Scientist: The target is cytosolic iron-sulfur assembly component 2B.

Target sequence: MVGHGPGPALENANPLVFRRSGERPVTAREEDDDLPDAIDDREIFDLIRSINDPEHPLTLEELNVVEQVRVKVNDAESTVAVEFTPTIPHCSMATLIGLSIKVKLIRSLPERFKVDVHITPGTHISEHAVNKQLADKERVAAALENSHLLEVVNQCLSARS

Starting minibinder: DSDELKKRIKELIEYIEELIEDVEENFDGGSYLAKIVIALYKLFIDILEDLLDKDDDEEDIEDTLEFISTMADDLIAMLKRAQ

In silico complex, binder last:
Amino acid sequence: MVGHGPGPALENANPLVFRRSGERPVTAREEDDDLPDAIDDREIFDLIRSINDPEHPLTLEELNVVEQVRVKVNDAESTVAVEFTPTIPHCSMATLIGLSIKVKLIRSLPERFKVDVHITPGTHISEHAVNKQLADKERVAAALENSHLLEVVNQCLSARS
Amino acid sequence: DSDELKKRIKELIEYIEELIEDVEENFDGGSYLAKIVIALYKLFIDILEDLLDKDDDEEDIEDTLEFISTMADDLIAMLKRAQ
């Protein structure tokens, strides 16, 4: 029976909460004083882990929406790929979450980087459609000219510490 | 076929425009959740308008229509529950 269960006020009223990982392990920087020229998965994860979920007073790391192991960086080819996992398979905020990740990385990384943001395979009912929108550079650029959408994205990107 | 899909795209745009009006009339448009819903509806309309201008394959058009229709209904339902 569709629609007969009790509906929470939020799409996911009881999300799984994950502890922040111990970050900032000692990096190779203290061993190598050559120009820091490589961006790696840790640096990318540090940029996106604190993005706020639009629905919950929690970050994407705390909800396990983003994980360091799902960040792939190829500095030689100037590519970054991030997989994100919505907390429920029918999350209606998935596009907004993906846009927030993409905007944060575009603003934070050198222009040479190609940023790919997509849903972890098998974790959302509209995976293909959402990924298509996030991959379309013209669509993303047009979305960012929309002041209503940009205001919401900027709220997700605001530091709460 | 193609003409039928374009008719469905236009019908969905009209539907979402009605949803925006409903949110603006019946909910506190200044609330954070209502702002998110309106912003997503406007994004959906932009996506649908692009479909009218492009020669996407029919399977991709169908997938996008299902995605937007499903998400649009879920968003208004979520907003009504929060009220």
């Amino acid at each position: 029976m569709v629609g007969h269960g009790p509906g929470p006020a939020l799409e996911n009223a009881n999300p799984l909460v994950f502890r922040r990982s111990g970050e900032r392990p000692v990096t190779a920087r203290e061993e190598d004083d050559d120009l820091p020229d490589a961006i790696d998965d840790r640096e990318i994860f540090d940029l996106i882990r604190s993005i706020n979920d639009p629905e919950h007073p929690l970050t994407l790391e705390e909800l396990n929406v983003v994980e360091q192991v799902r960040v792939k960086v190829n500095d030689a080819e100037s590519t970054v790929a991030v997989e994100f996992t919505p907390t429920i398979p029918h999350c209606s905020m998935a596009t907004l979450i993906g846009l927030s990740i993409k905007v944060k990385l575009i603003r934070s990384l050198p222009e040479r980087f190609k940023v790919d943001v997509h849903i972890t395979p098998g974790t959302h009912i509209s995976e293909h459609a959402v990924n298509k929108q996030l991959a379309d550079k013209e669509r993303v650029a047009a979305a960012l000219e929309n002041s209503h959408l940009l205001e919401v994205v900027n709220q997700c990107l605001s530091a709460r510490s | 076929d193609s003409d039928e899909l374009k008719k469905r795209i236009k019908e969905l745009i009209e539907y979402i425009e009605e949803l925006i009006e409903d949110v603006e009339e019946n909910f506190d448009g200044g609330s954070y959740l209502a702002k998110i819903v309106i912003a997503l509806y406007k994004l959906f309309i932009d996506i649908l308008e692009d479909l009218l201008d492009k020669d996407d394959d029919e399977e991709d058009i169908e997938d996008t229509l299902e995605f937007i229709s499903t998400m649009a209904d879920d968003l208004i339902a979520m907003l009504k529950r929060a009220q």

Colleague: Every structure and binding outcome here is predicted, not measured.

Scientist: Is the binder change L75W predicted to be harmful or helpful to the complex?

Colleague: Very harmful, so the starting design remains the baseline. Leu75, on the binder's third helix, rests against the target's Ser92 and Met93. With tryptophan, no reliable binding arrangement emerges, perhaps because the ring is too large for that spot.

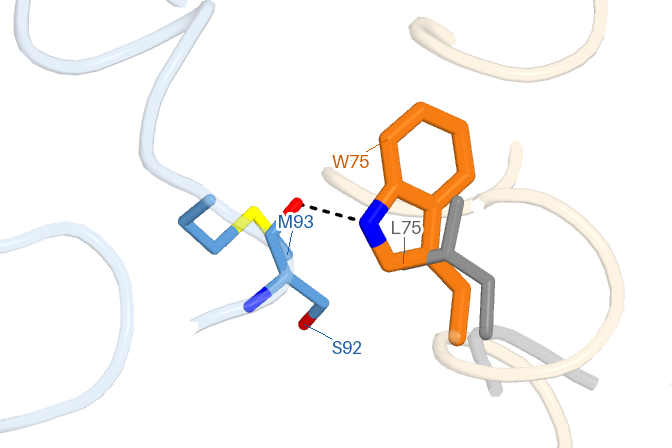
L75W beside target Ser92 and Met93, with the old side chain gray, the new one orange and target residues blue. The close-ups each come from a single predicted structure, whose polar contacts are dashed; the discussion ignores those that don't recur across predictions.

Scientist: Would I36V with L43I be expected to help or hurt?

Colleague: Hurt badly, so both are dropped. On the second helix, Ile36 meets the target's Pro54, Met93 and Val152, and Leu43 meets its Leu149. The variant has no convincing placement. Trimming one hydrophobic side chain and reshaping another may spoil the fit, but neither can be singled out.

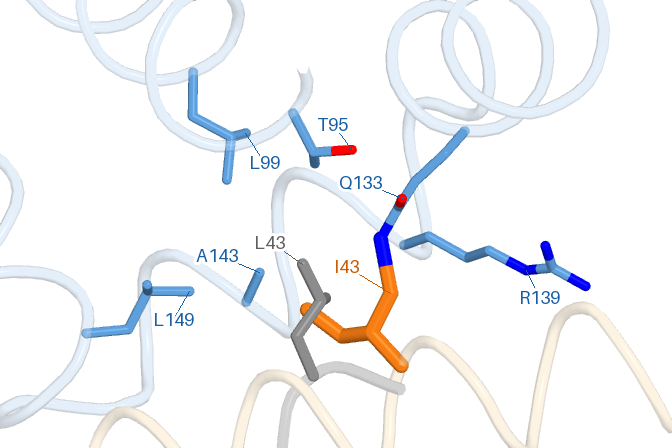
L43I near target Thr95, Ala143 and Leu149.

Scientist: Is predicted binding worse or better with L40V and I47V?

Colleague: Far worse, and the baseline stays. Both sit on the second helix, where Leu40 only grazes the target's Ser92, Met93 and Leu96, while Ile47 lies against its Gln133 and Arg139. The shorter valines may leave gaps, though no dependable complex forms to show this.

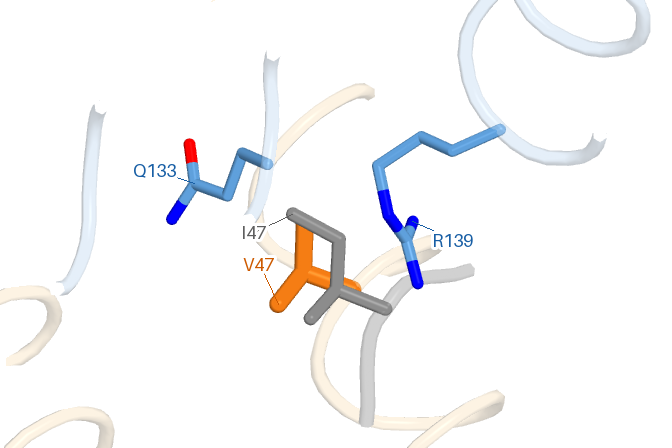
I47V beside target Gln133 and Arg139.

Scientist: Is I47V with L75F harmful or helpful in the prediction?

Colleague: Severely harmful, so neither is kept. Again the binder finds no clear position. Phenylalanine, like tryptophan, may crowd the target's Ser92 and Met93 where leucine fits, but shortening Ile47 could also contribute.

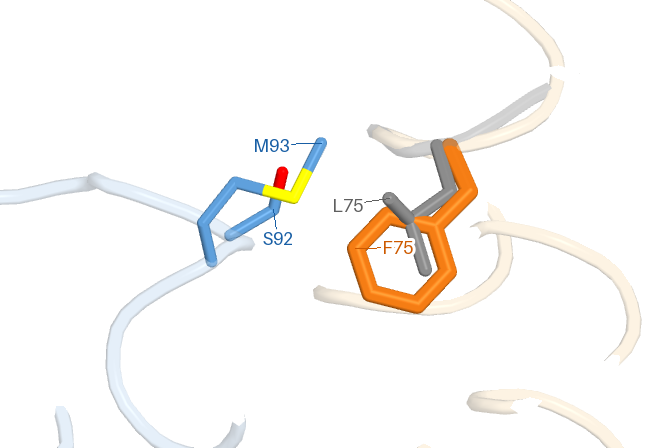
L75F, laid onto the earlier design's pose, beside target Ser92 and Met93.

Scientist: Would M71A help or hurt the modelled interaction?

Colleague: Help, and it becomes the baseline. On the third helix, alanine keeps methionine's contact with the target's Ser92. Binder Ala39 gains contact with target Val152, binder Asp60 presses against target Lys132, and binder Phe67 trades target Ala129 for His124. The smaller side chain may let the helices settle more comfortably.

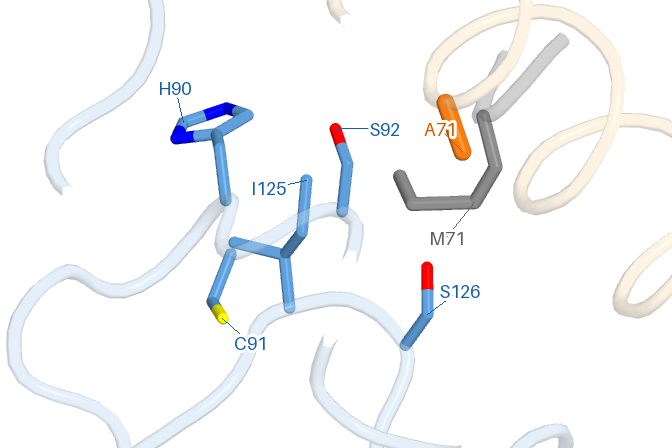
M71A near target Cys91, Ser92 and Ser126.

Scientist: Is computed binding worse or better with Y32W and F67W?

Colleague: Better, and both carry forward. On the second helix, Tyr32 touches the target's Gln155; Trp32 also reaches Val152 and hydrogen-bonds to the Pro54 backbone. On the third, Trp67 keeps the target's Ser126 and Val130, gives up His124 and adds Ala129 and Gln133. Binder Ala39 loses its Val152 contact. The broader rings plausibly cover more surface, though their separate shares are unknown.

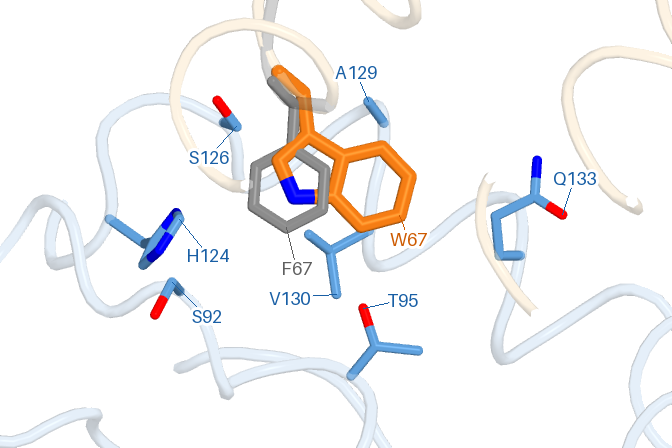
F67W among target Ser126, Ala129, Val130 and Gln133.

Scientist: Are K6E and D56E predicted to be harmful or helpful?

Colleague: Neither; they are roughly neutral and aren't kept. Position 6, on the first helix, has no lasting target contact either way. In a binder loop, Asp56 only brushes the target's Lys132, while the longer Glu56 forms a salt bridge with it. An exposed ion pair may add little because water competes for both charges.

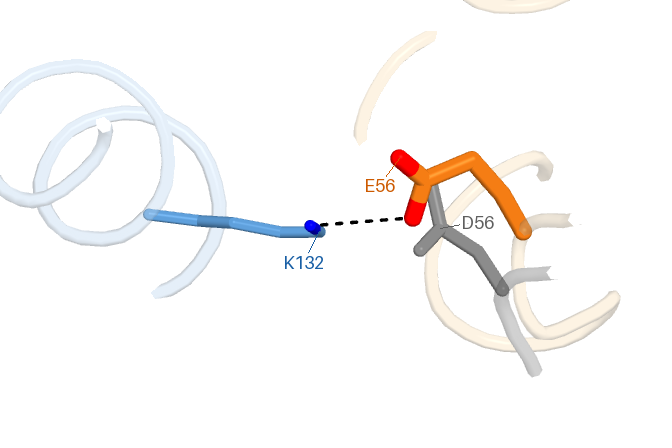
D56E beside target Lys132.

Scientist: Would I36R with A71I be expected to help or hurt?

Colleague: Hurt greatly, so the baseline holds. Arg36 keeps isoleucine's contacts, adds the target's Leu96 and hydrogen-bonds to its Pro54 backbone, while binder Trp32 loses that bond. Ile71 still meets target Ser92. A charge in a hydrophobic patch could be costly, as could renewed bulk at 71.

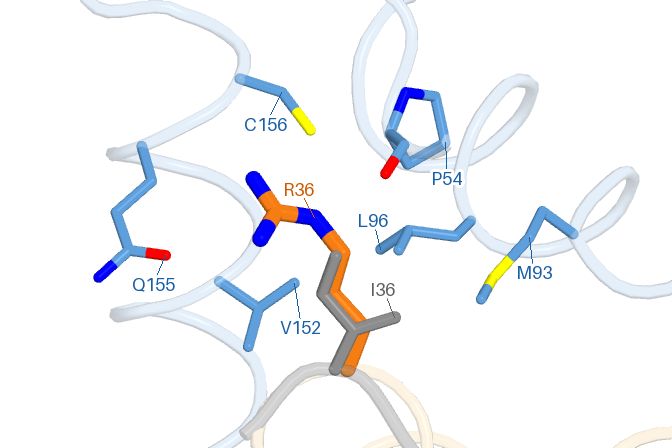
I36R among target Pro54, Met93, Leu96 and Val152.

Scientist: Is predicted binding worse or better with L43Y?

Colleague: Neither; it's about the same, and leucine stays. Tyrosine keeps the target's Thr95 and Leu149 and adds Ala143. Target Arg139 gains a salt bridge with binder Asp56, but comes near the like-charged binder Lys54 and loses binder Ile47. Binder Leu40 also leaves target Met93. The gains and losses may cancel.

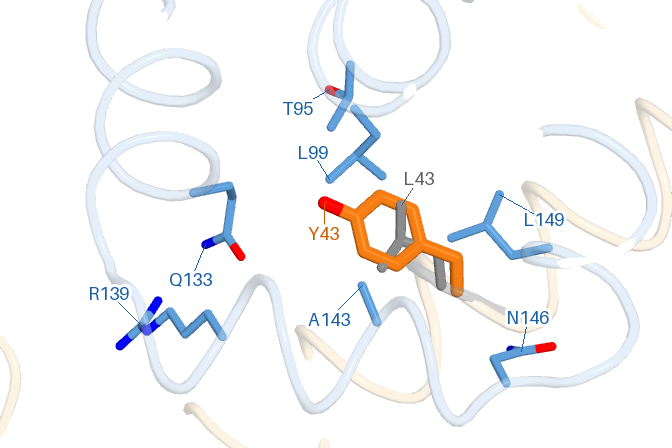
L43Y near target Thr95, Ala143 and Leu149.

Scientist: Are L40E and D63N harmful or helpful to the modelled complex?

Colleague: Harmful, and both are dropped. Glu40 touches the target's Met93 as leucine does, but puts a charge on a nonpolar surface. Position 63, on the third helix, goes from skimming target Ala129 to skimming Ile125. The binder shifts, gaining some contacts but losing its hydrogen bonds from Trp32 to target Pro54 and from Lys42 to target His148. I suspect the charge at 40, though it isn't isolated.

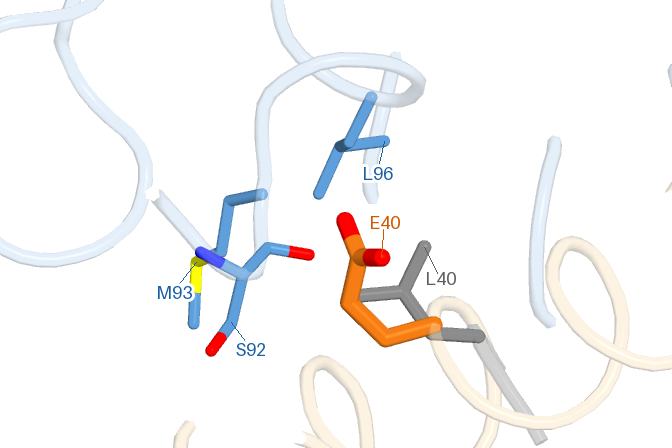
L40E beside target Ser92, Met93 and Leu96.

Scientist: Would I47V with A71E help or hurt the predicted interaction?

Colleague: Hurt, so the baseline stands. Val47 keeps the target's Gln133 and Arg139, and Glu71 hydrogen-bonds to its Ser92. Binder Ile36 gains target Leu96, but binder Leu40 loses target Met93 and binder Lys42 loses its bond to target His148. The new bond may not repay squeezing in a larger, charged residue, and valine may share the blame.

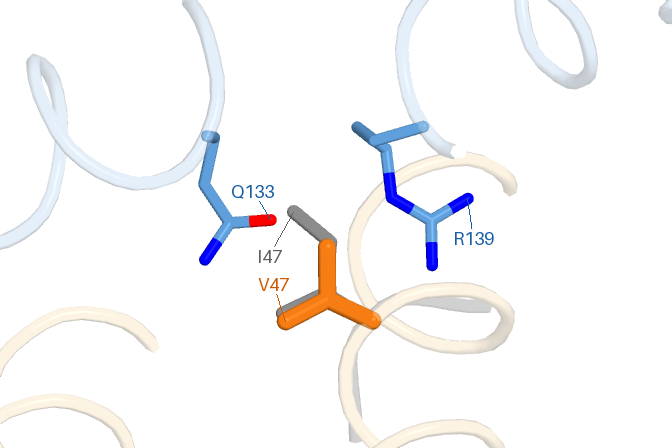
I47V next to target Gln133 and Arg139.

Scientist: Is computed binding worse or better with I36Y and M78L?

Colleague: Much worse, and neither is kept. Tyr36 retains isoleucine's partners and adds the target's Leu96, but binder Trp32 loses its bond to target Pro54, as it does alongside Arg36. Bulk at 36 may displace it. On the third helix, Met78 lies against target Met93, which Leu78 hardly reaches, so that could matter too.

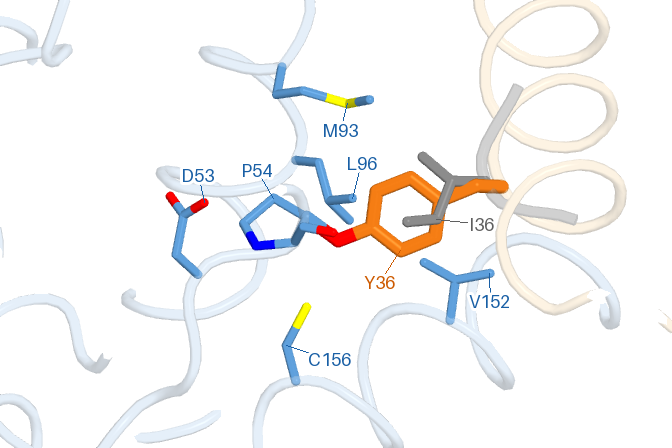
I36Y among target Pro54, Met93, Leu96 and Val152.

Scientist: Are W32V and D60Q predicted to be harmful or helpful?

Colleague: Harmful, so both are discarded. Val32 loses the target's Pro54 and Val152 and scarcely reaches Gln155. On the third helix, Gln60 replaces aspartate's salt bridge to target Lys132 with a hydrogen bond. Binder Lys42 also leaves target His148. Losing either the ring or the charge could account for this.

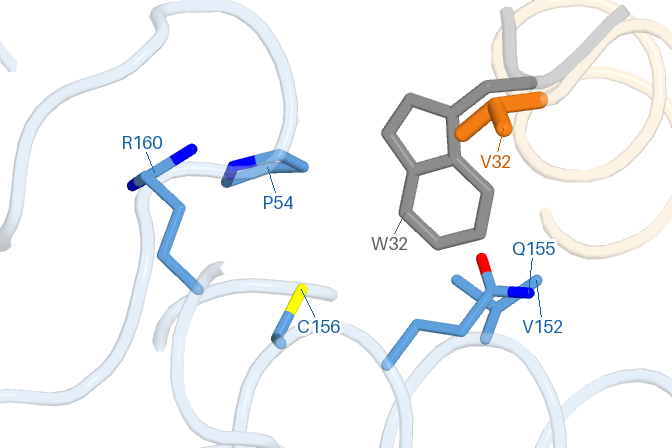
W32V near target Pro54, Val152 and Gln155.

Scientist: Would I36V with D46Q be expected to help or hurt?

Colleague: Neither, really, and the baseline stays. Val36 loses the target's Pro54 but keeps Met93 and Val152, while binder Trp32 gains target Cys156. On the second helix, Asp46 has a backbone hydrogen bond with target Arg139, and Gln46 also bonds to that residue. Valine seems tolerable here, which casts suspicion on L43I in the earlier pairing, although the baseline has since changed.

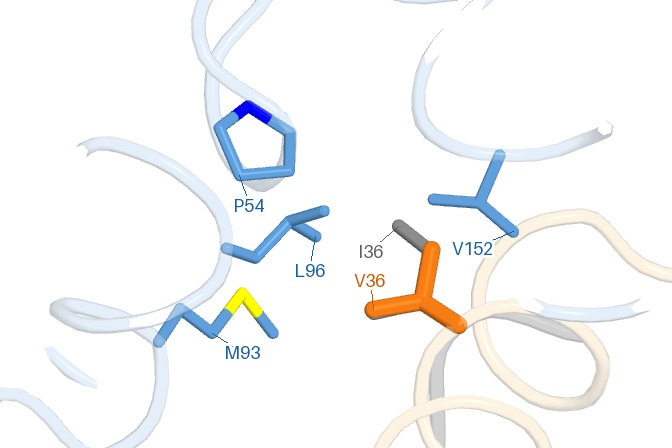
I36V beside target Pro54, Met93 and Val152.

Scientist: Is predicted binding worse or better with L40K and D63P?

Colleague: Far worse, so neither carries forward. Leu40 touches the target's Met93 and Asp63 grazes its Ala129, but the variant has no credible docked position. Lysine brings charge to a hydrophobic patch, and proline tends to break helices. Either could be responsible.

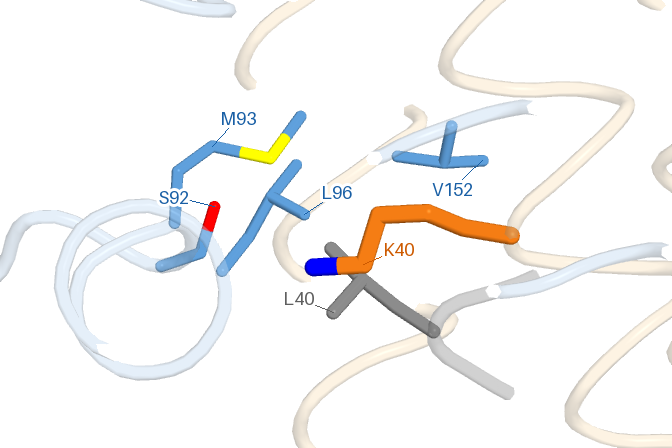
L40K near target Ser92, Met93 and Leu96.

Scientist: Are K42E and M78K harmful or helpful in the prediction?

Colleague: Helpful, and they make the new baseline. On the second helix, Glu42 keeps lysine's contact and hydrogen bond with the target's His148 and adds a bond to Asn146. Lys78 trades target Met93 for a salt bridge with Glu55, and binder Asp74 now hydrogen-bonds to target Ser92. Binder Leu40 and Ile47 lose target Met93 and Arg139, respectively. Better polar pairing seems to outweigh that, though neither change can take sole credit.

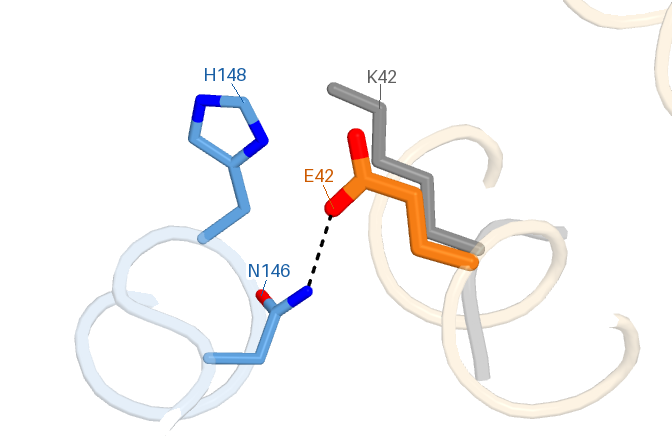
K42E beside target Asn146 and His148.

Scientist: Would D56E with D63E help or hurt the modelled interaction?

Colleague: Neither, really, so they aren't kept. Asp56 has no stable partner and Asp63 only skims the target's His128 and Ala129. Glu56 makes a salt bridge with target Lys132, Glu63 hydrogen-bonds to His128, and binder Leu40 regains target Met93. The contacts don't explain the lack of improvement.

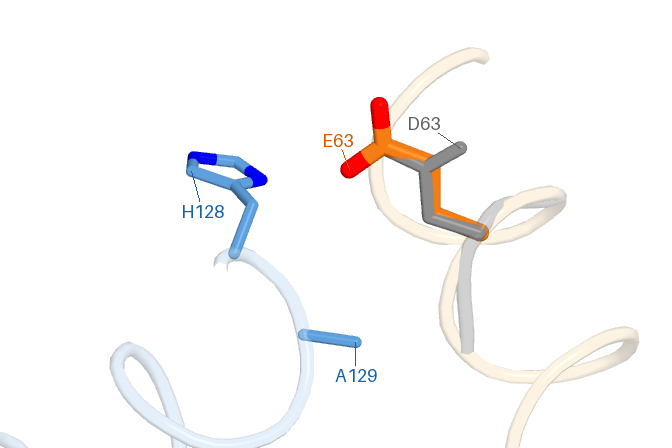
D63E beside target His128 and Ala129.

Scientist: Which design comes out best overall?

Colleague: The one carrying Y32W, K42E, F67W, M71A and M78K. It is predicted to bind far better than the start, with a confidently modelled interface.

Its sequence: DSDELKKRIKELIEYIEELIEDVEENFDGGSWLAKIVIALYELFIDILEDLLDKDDDEEDIEDTLEWISTAADDLIAKLKRAQ

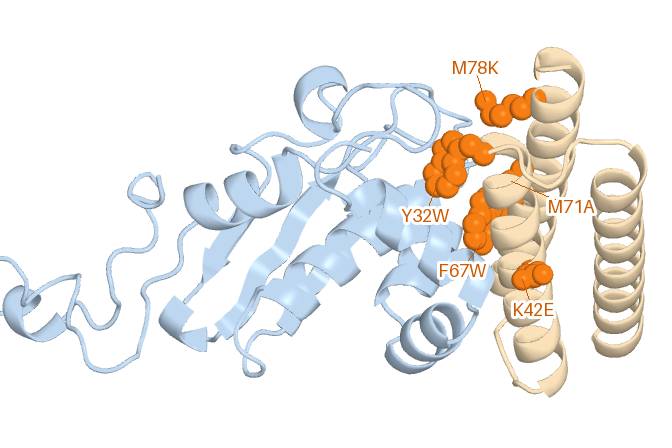
The whole final complex, with the target pale blue, the binder pale orange and side chains that differ from the start as orange spheres.

Scientist: What does this target want from a binder?

Colleague: The predictions favor a closely fitted hydrophobic center on the binder's second and third helices. That means a modest aliphatic residue at 36 against target Met93 and Val152, leucine at 43 against Leu149 (tyrosine is tolerated), and leucine at 75 and a small alanine at 71 against Ser92. They also favor keeping binder Ala39, Leu40 and Ile47, and placing tryptophans at 32, by target Pro54 and Val152, and at 67, by target Ala129 and Val130.

Around that center, the favored design pairs binder Lys35 with target Glu151, Glu42 with Asn146 and His148, Asp50 with Arg139, Asp60 with Lys132, Asp74 with Ser92, and Lys78 with Glu55. Longer acids at binder positions 56 and 63 bring no predicted gain.

The clearest thing to avoid is a large ring at 75. On the weaker evidence of paired changes, the predictions also disfavor bulk or charge at 36 and 71, charge at 40, shrinking 32 or 47, isoleucine at 43 and proline within the third helix.